# Editing a minibinder against a Clostridium perfringens DUF2513 protein

The starting design was a 65-residue minibinder of three helices, with no reliably predicted position on its target, a DUF2513 domain-containing protein from Clostridium perfringens.

Target: MRLNLEIIRSIMLSVEENLSINELGNIDPLFPDDIVEYPELKTYPKNEVIFYIKKLIEFNLLVKGKKYINSDCPTVIGITEKGYIFIDKINSNDKWSKFKSYLKKAGTFTFETFIQVAISSMINS

Starting binder: NSLASLSPAERERYEFLVRKARKYLYYLQQGQPAEAEVYREQFRALQEIDPETARELEEQARRLQ

This is the structural model for those sequences.
Amino acid sequence: MRLNLEIIRSIMLSVEENLSINELGNIDPLFPDDIVEYPELKTYPKNEVIFYIKKLIEFNLLVKGKKYINSDCPTVIGITEKGYIFIDKINSNDKWSKFKSYLKKAGTFTFETFIQVAISSMINS
Amino acid sequence: NSLASLSPAERERYEFLVRKARKYLYYLQQGQPAEAEVYREQFRALQEIDPETARELEEQARRLQ
């Protein structure tokens, strides 16, 4: 299966845009059913968006919430430190193009390698 | 009676009610009734137009506990 890097970027940016705190001071969780319908995500296959949400949780870019009925994907209640560092590297078209060029020179497109490249400059800086 | 007979606007509203009903049940399951209250009317609306789906969602919420 080929990684779709544009879906990954769009999830992180959309989650950042939509996370909020309610009037009781609690995080309003983002529900998978809503996330797949976000404007930047609704053109992608829903099962692929769900797959990448789960991967971003597994690799510690998103904070998982509780299980959601009729879904094996948890809610999303936050972005991790690594998640914000990733967003900072890709939050403009110029940065995104540079990041993709770096990945192509590295020659590997596994999800694990993609994430390790993103977080490696935090370790080295 | 099938969902295929709904107009695009009716289908969109039905799916909206289903999403809100799932949020109602989610917050009740988490012990957060104040948050659930926001969605109570949408859950009741779903119960009126599709009681079988509302019942299925309630059963699924119980099973996740």
């Amino acid at each position: 299966m080929r990684l779709n890097l544009e879906i990954i970027r769009s999830i992180m940016l959309s989650v950042e845009e939509n996370l909020s705190i309610n009037e009781l001071g609690n995080i309003d969780p983002l529900f998978p059913d809503d996330i797949v319908e976000y404007p930047e995500l609704k053109t992608y296959p829903k099962n692929e968006v769900i797959f990448y949400i789960k991967k971003l949780i597994e690799f510690n870019l998103l904070v998982k919430g509780k299980k959601y009925i009729n879904s094996d994907c948890p809610t999303v209640i936050g972005i991790t430190e690594k998640g914000y560092i990733f967003i900072d590297k890709i939050n403009s078209n110029d940065k995104w193009s540079k990041f993709k060029s770096y990945l192509k020179k590295a020659g590997t497109f596994t999800f694990e390698t993609f994430i390790q490249v993103a977080i490696s400059s935090m370790i080295n800086s | 009676n099938s969902l295929a007979s709904l107009s695009p606007a009716e289908r969109e509203r039905y799916e909206f009610l289903v999403r809100k009903a799932r949020k109602y049940l989610y917050y009740l399951q988490q012990g957060q009734p104040a948050e659930a209250e926001v969605y109570r009317e949408q859950f009741r609306a779903l119960q009126e137009i599709d009681p079988e789906t509302a019942r299925e969602l309630e059963e699924q919420a119980r099973r996740l506990q």

All structures and binding effects here were computed, and experiments might show otherwise. Target residues are labelled as such; all others belong to the binder.

## Step 1: V38L

V38, on helix 2, had no assignable contacts in the unsettled starting complex. The prediction was that V38L strengthened binding, and it became the running best. Leucine rested against target loop residues N22, E23 and L24, its extra reach probably helping to seat the helix.

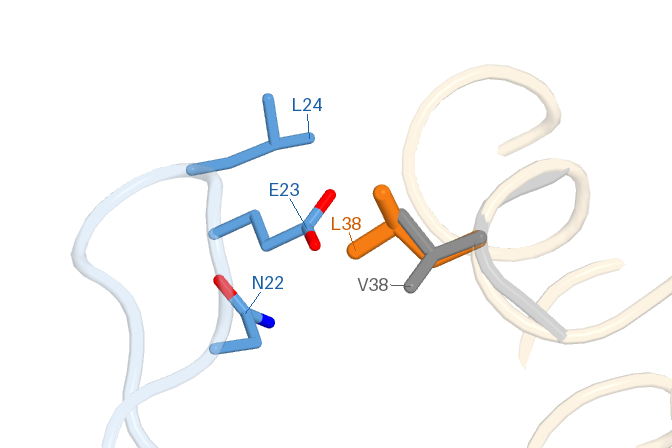
V38L beside target N22, E23 and L24, with the old side chain gray, the new one orange and target residues blue. Only one of the repeated predictions is pictured each time, with dashes for its possible hydrogen bonds; the description keeps to bonds found in a majority of the models.

## Step 2: L57Y

L57, on helix 3, grazed target Y68. The binder with L57Y roughly matched the running best in predicted affinity and was set aside. Tyrosine met target I69, but lost packing at R19, R22 and Y39 may have cancelled the gain.

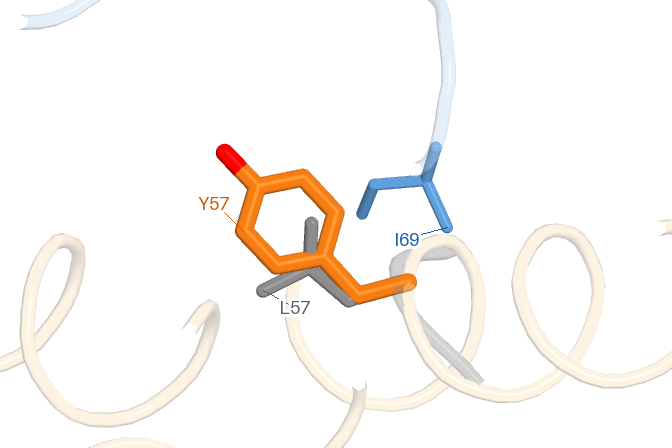
L57Y beside target I69.

## Step 3: K23M

K23, on helix 1, formed a salt bridge with target D28 and touched target F31. In silico, K23M left affinity about the same and was not kept. Methionine added target P29, perhaps offsetting the loss of both this bridge and R22's bridge to target D33.

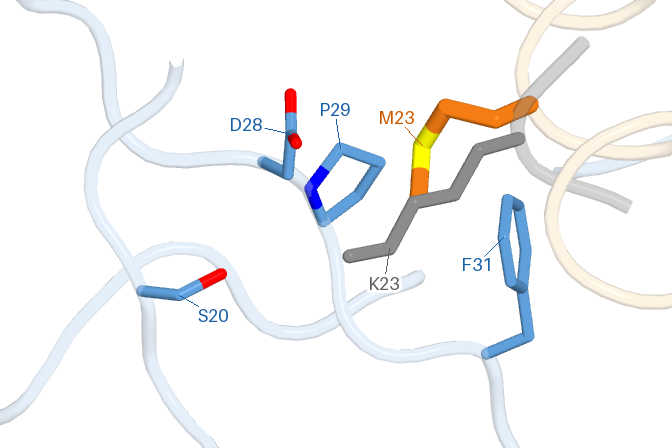
K23M beside target D28, P29 and F31.

## Step 4: L64E

L64, on helix 3, lay against target I69. The modelled effect of L64E on binding was neutral, so leucine stayed. Glutamate only brushed target I69 and N70, suggesting that this position contributed little in this design.

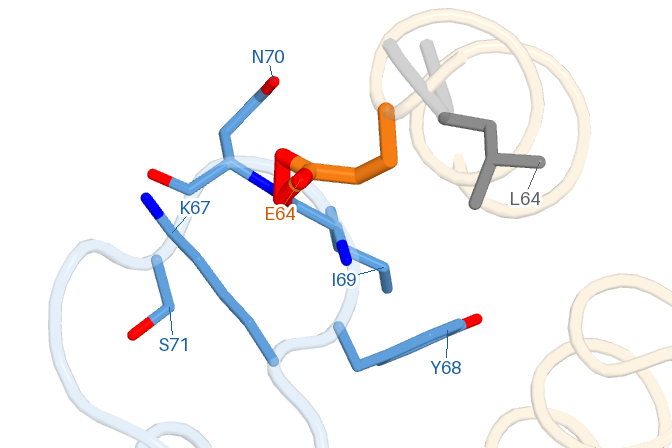
L64E beside target Y68, I69 and N70.

## Step 5: E35N

Consider E35N, replacing a helix 2 glutamate that touched target L24 and hydrogen-bonded to target N26. Predicted affinity rose greatly, and the edit was kept. Asparagine bonded to both target N22 and N26, plausibly because its short amide can donate as well as accept hydrogen bonds. Farther away, R63 and Q65 gained backbone hydrogen bonds to target I69 and K67, respectively.

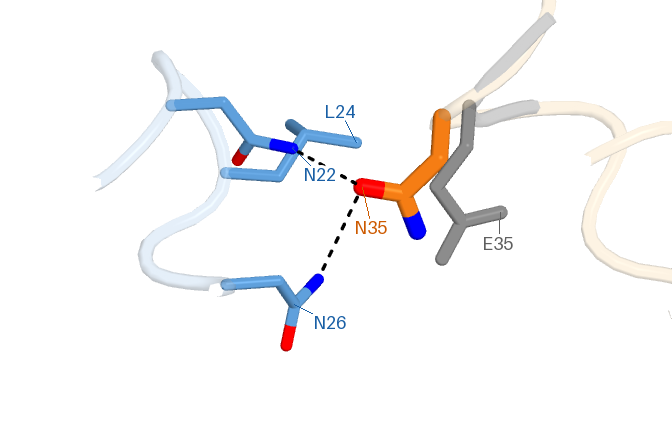
E35N beside target N22, L24 and N26.

## Step 6: N35Y+A61Y

N35 held the two target asparagines, while A61, on helix 3, skimmed target Y68. N35Y+A61Y was predicted to weaken binding severely and was dropped. No dependable pose remained. Tyrosine may have been too bulky at position 35, though neither edit was tested alone.

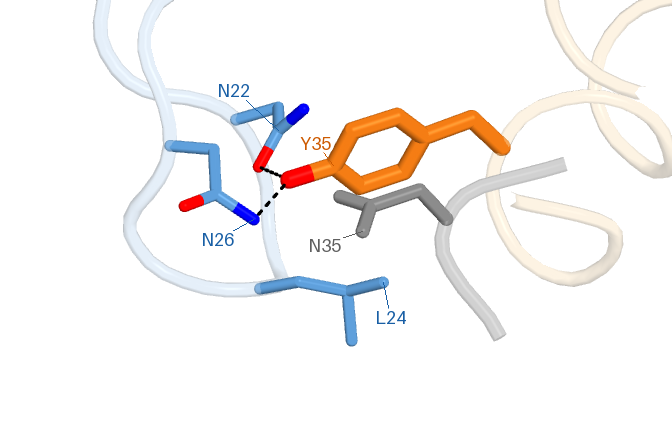
N35Y beside target N22, L24 and N26.

## Step 7: A61Y+R63V

A61 lightly touched target Y68; R63 leaned on that ring and shared a backbone bond with target I69. The binder with A61Y+R63V underperformed the running best in predicted binding. Y61 reached target F31 and Y68, but V63 made no lasting contact and R22 lost its bridge to target D33. The added packing apparently could not repay these losses.

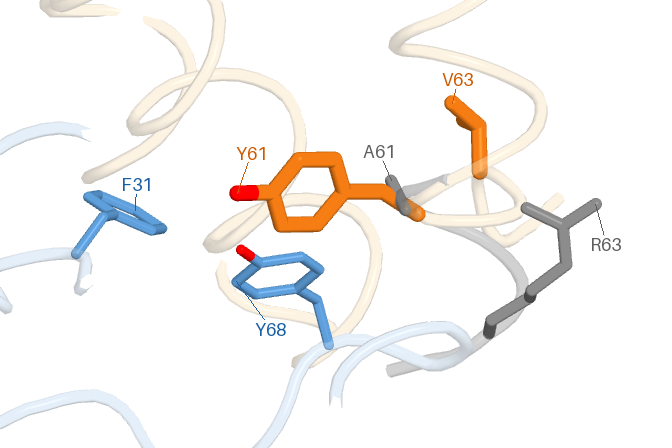
A61Y+R63V with target F31 and Y68.

## Step 8: R19Y

R19, on helix 1, lay against target D34 and Y38. In silico, R19Y lowered affinity sharply and was rejected. The pose became uncertain, leaving no contacts to explain why; removing a positive charge beside an aspartate may have contributed.

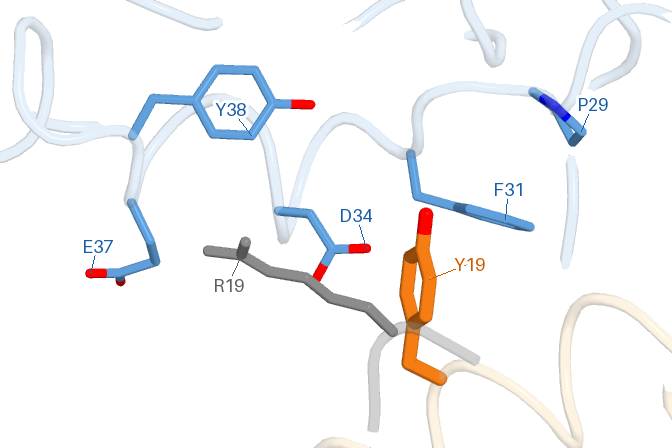
R19Y beside target P29, F31, D34 and Y38.

## Step 9: L64A

L64 now rested on target K66 and Y68. The computed effect of L64A on binding was detrimental. Alanine touched target I69 instead, and the backbone bonds of R63 and Q65 disappeared, suggesting that leucine helped align the binder's tail.

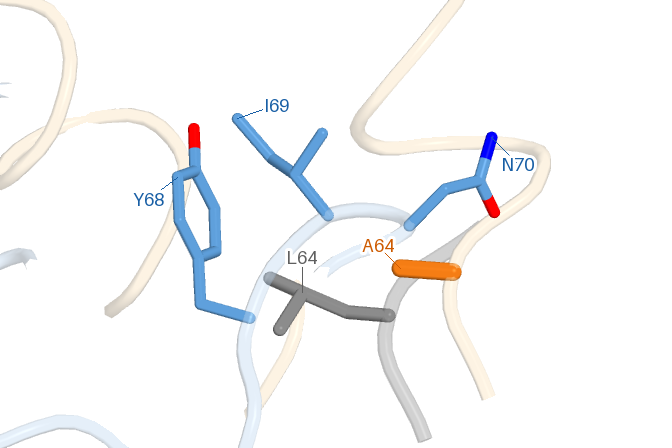
L64A beside target Y68, I69 and N70.

## Step 10: L64E

Consider L64E again, now with leucine contacting target K66 and Y68. Relative to the running best, predicted affinity fell. Glutamate also moved to target I69, and the same backbone bonds vanished. This once neutral edit probably became costly because the tail had gained contacts with E35N.

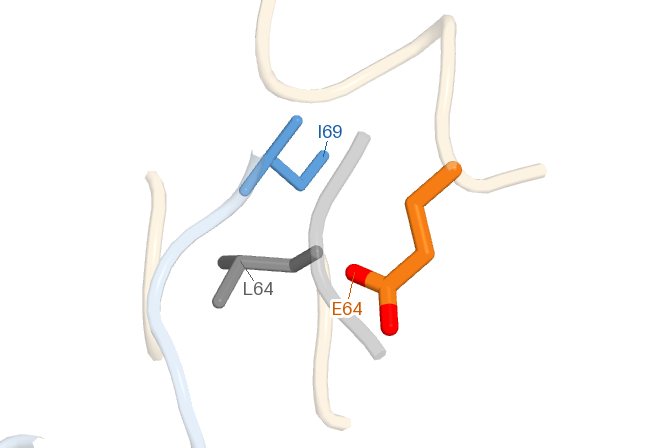
L64E beside target I69.

## Step 11: L38Q

L38 covered target N22, E23 and L24. The forecast for L38Q was weaker binding, so leucine stayed. Glutamine hydrogen-bonded to the backbone of target E23 but packed only against target N22. Nonpolar coverage seemed worth more here than an added polar bond.

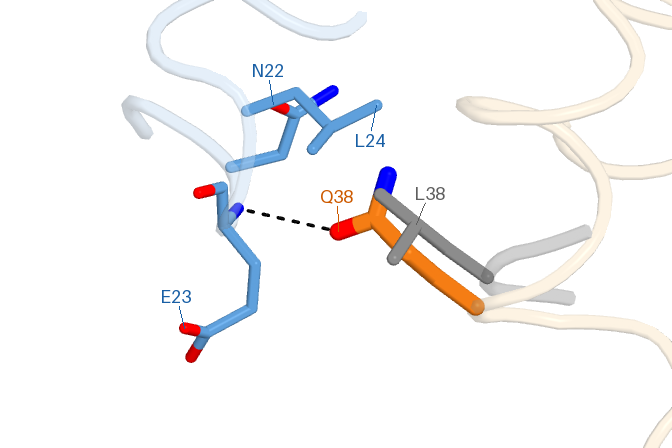
L38Q beside target N22, E23 and L24.

## Step 12: R19Y+K23L

R19 touched target D34 and Y38, and K23 paired with target D28. The binder with R19Y+K23L was predicted to outbind the running best and replaced it. Y19 bonded to the backbone of target P29 and met target F31, while L23 covered target D28, P29 and F31. Since R19Y alone had fared badly, leucine probably supplied a nonpolar neighbor that let the ring settle.

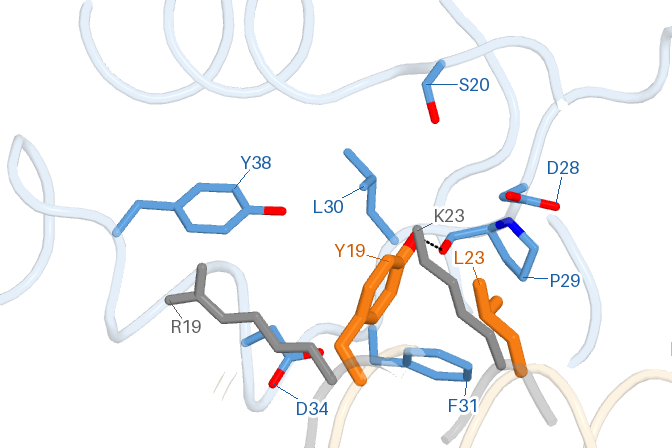
R19Y+K23L beside target D28, P29, F31 and D34.

## Step 13: L38M+R63N

L38 sat on target N22, E23 and L24; R63 touched target N70 and bonded to the backbone of target I69. In silico, L38M+R63N lowered affinity and was discarded. Methionine kept the same partners, and asparagine kept the bond but lost target N70. That loss or methionine's flexibility could have been responsible.

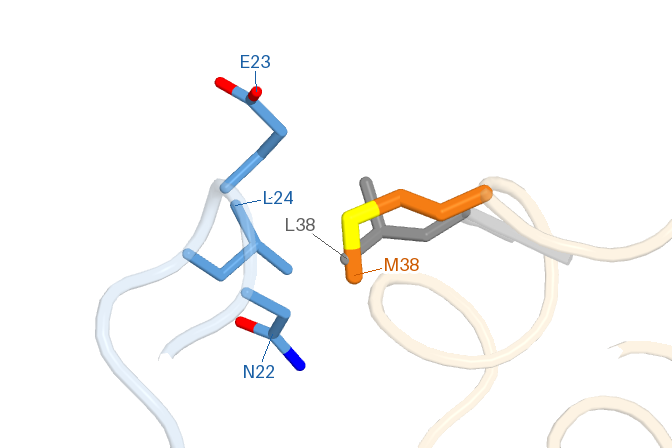
L38M beside target N22, E23 and L24.

## Step 14: E15R+L64A

E15, on helix 1, had no stable partner, while L64 contacted target K66, K67 and Y68. The predicted effect of E15R+L64A on binding was favorable, and both edits were carried forward. R15 reached target E37 and Y38, and Y19 added target L30 and D34. A64 shifted to target I69, and the tail again lost its backbone bonds. Because L64A had hurt earlier, the likelier source of the gain was arginine facing an acidic patch, though it was never tested alone.

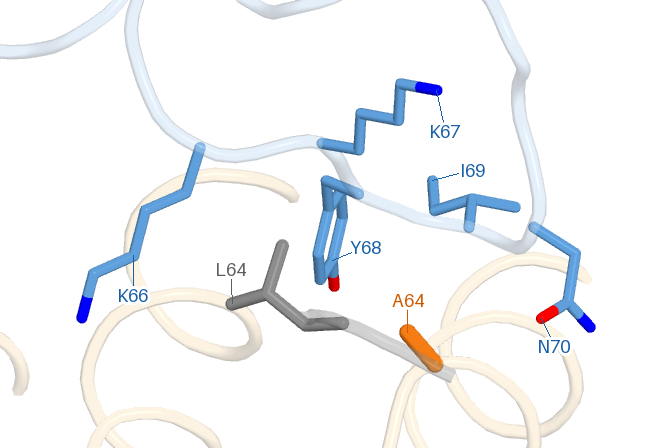
L64A beside target K66, K67, Y68 and I69.

## Step 15: Y19R+R55A

Y19 engaged target P29, L30, F31 and D34; R55, on helix 3, had no persistent target contact. Y19R+R55A was predicted to weaken binding greatly. R19 retained only target D34, and R15 lost target E37 and Y38. Removing the ring was the likelier cause, although an indirect role for R55 remained possible.

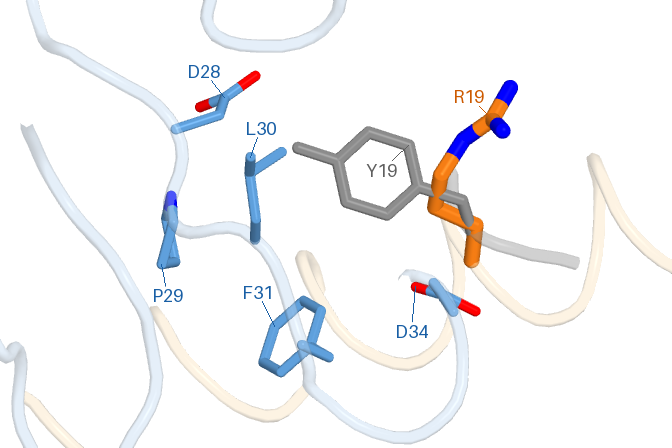
Y19R beside target P29, L30, F31 and D34.

## Step 16: L25W

L25, on helix 1, made glancing contact with target Y68. The binder with L25W about equalled the running best in modelled affinity and was not adopted. Tryptophan hardly touched that residue either, so its added bulk apparently went unused.

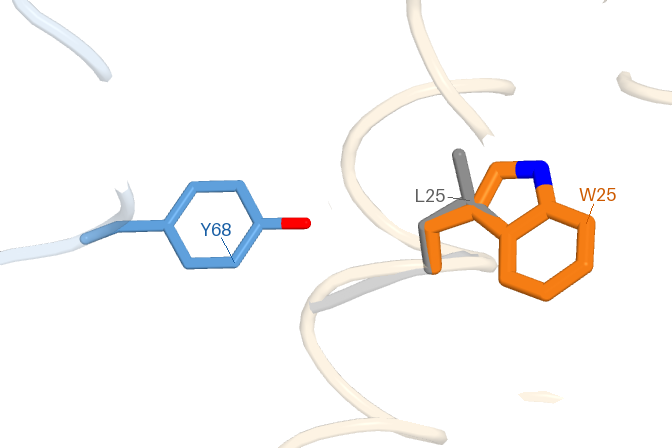
L25W beside target Y68.

## Step 17: Y19R+N35D

Y19 engaged target P29, L30, F31 and D34, and N35 bonded to target N22 and N26. In silico, Y19R+N35D reduced affinity. Aspartate preserved both bonds, whereas R19 again kept only target D34. R15 lost its packing and came near the like charge of target K42. This again suggested a need for tyrosine, without isolating it.

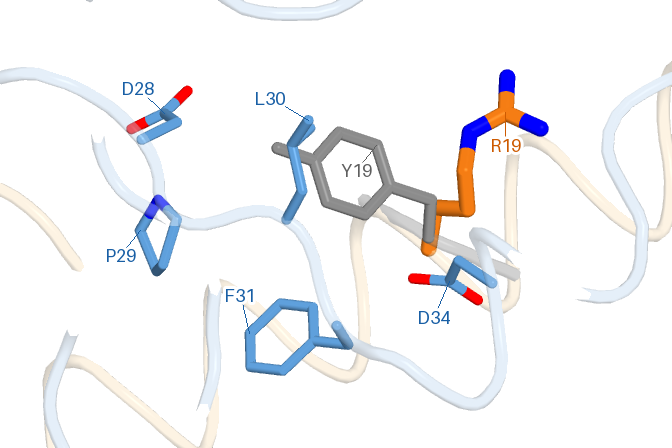
Y19R with target P29, L30, F31 and D34.

## Step 18: Q30E

Q30, on helix 1, hydrogen-bonded to target K66. The computed effect of Q30E on binding was neutral, and glutamine stayed. Glutamate formed a salt bridge with that lysine, its attraction perhaps balanced by the cost of shedding water.

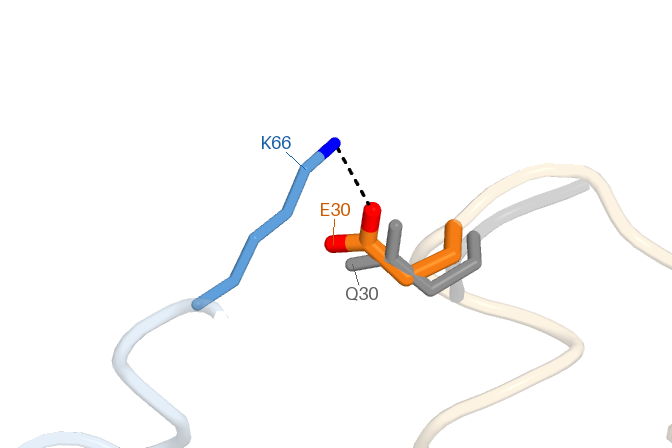
Q30E beside target K66.

## The resulting design

The overall best came from step 14 and carried E15R+R19Y+K23L+E35N+V38L+L64A. It had a confidently modelled interface and far better predicted binding than the start.

Final binder: NSLASLSPAERERYRFLVYKARLYLYYLQQGQPANAELYREQFRALQEIDPETARELEEQARRAQ

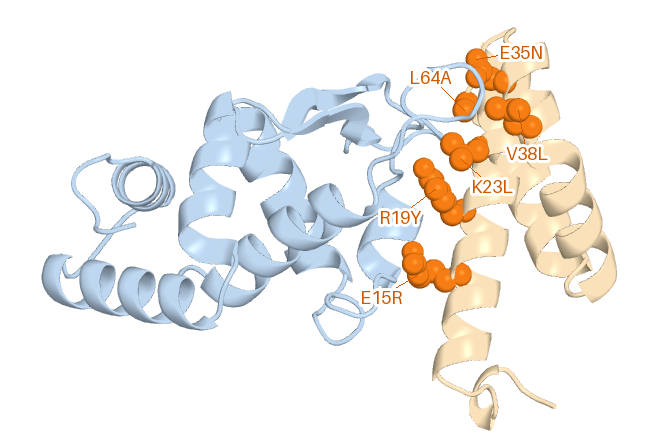
The final complex, with the target pale blue, the binder pale orange and side chains that differ from the start as orange spheres.

## What the target wanted

On helix 1, the predictions favored tyrosine at 19 together with leucine at 23, joining Y26 around target P29 and F31. Charged and polar side chains bordered this patch: R15 by target E37, R22 at target D34 and Y27 at target D28. On helix 2, they favored leucine at 38 against the target loop, and a short hydrogen-bonding residue at 35, with asparagine best supported. Helix 3 ended with a smaller role, resting Q60 and A64 on target I69.

The predictions disfavored glutamine at 38, tyrosine at 19 while lysine remained at 23, and paired edits that restored arginine at 19 or put tyrosine at 61. Replacing L64 on its own was costly once the tail had formed backbone bonds. Larger rings at 25 or 57 and a salt bridge at 30 brought no predicted gain.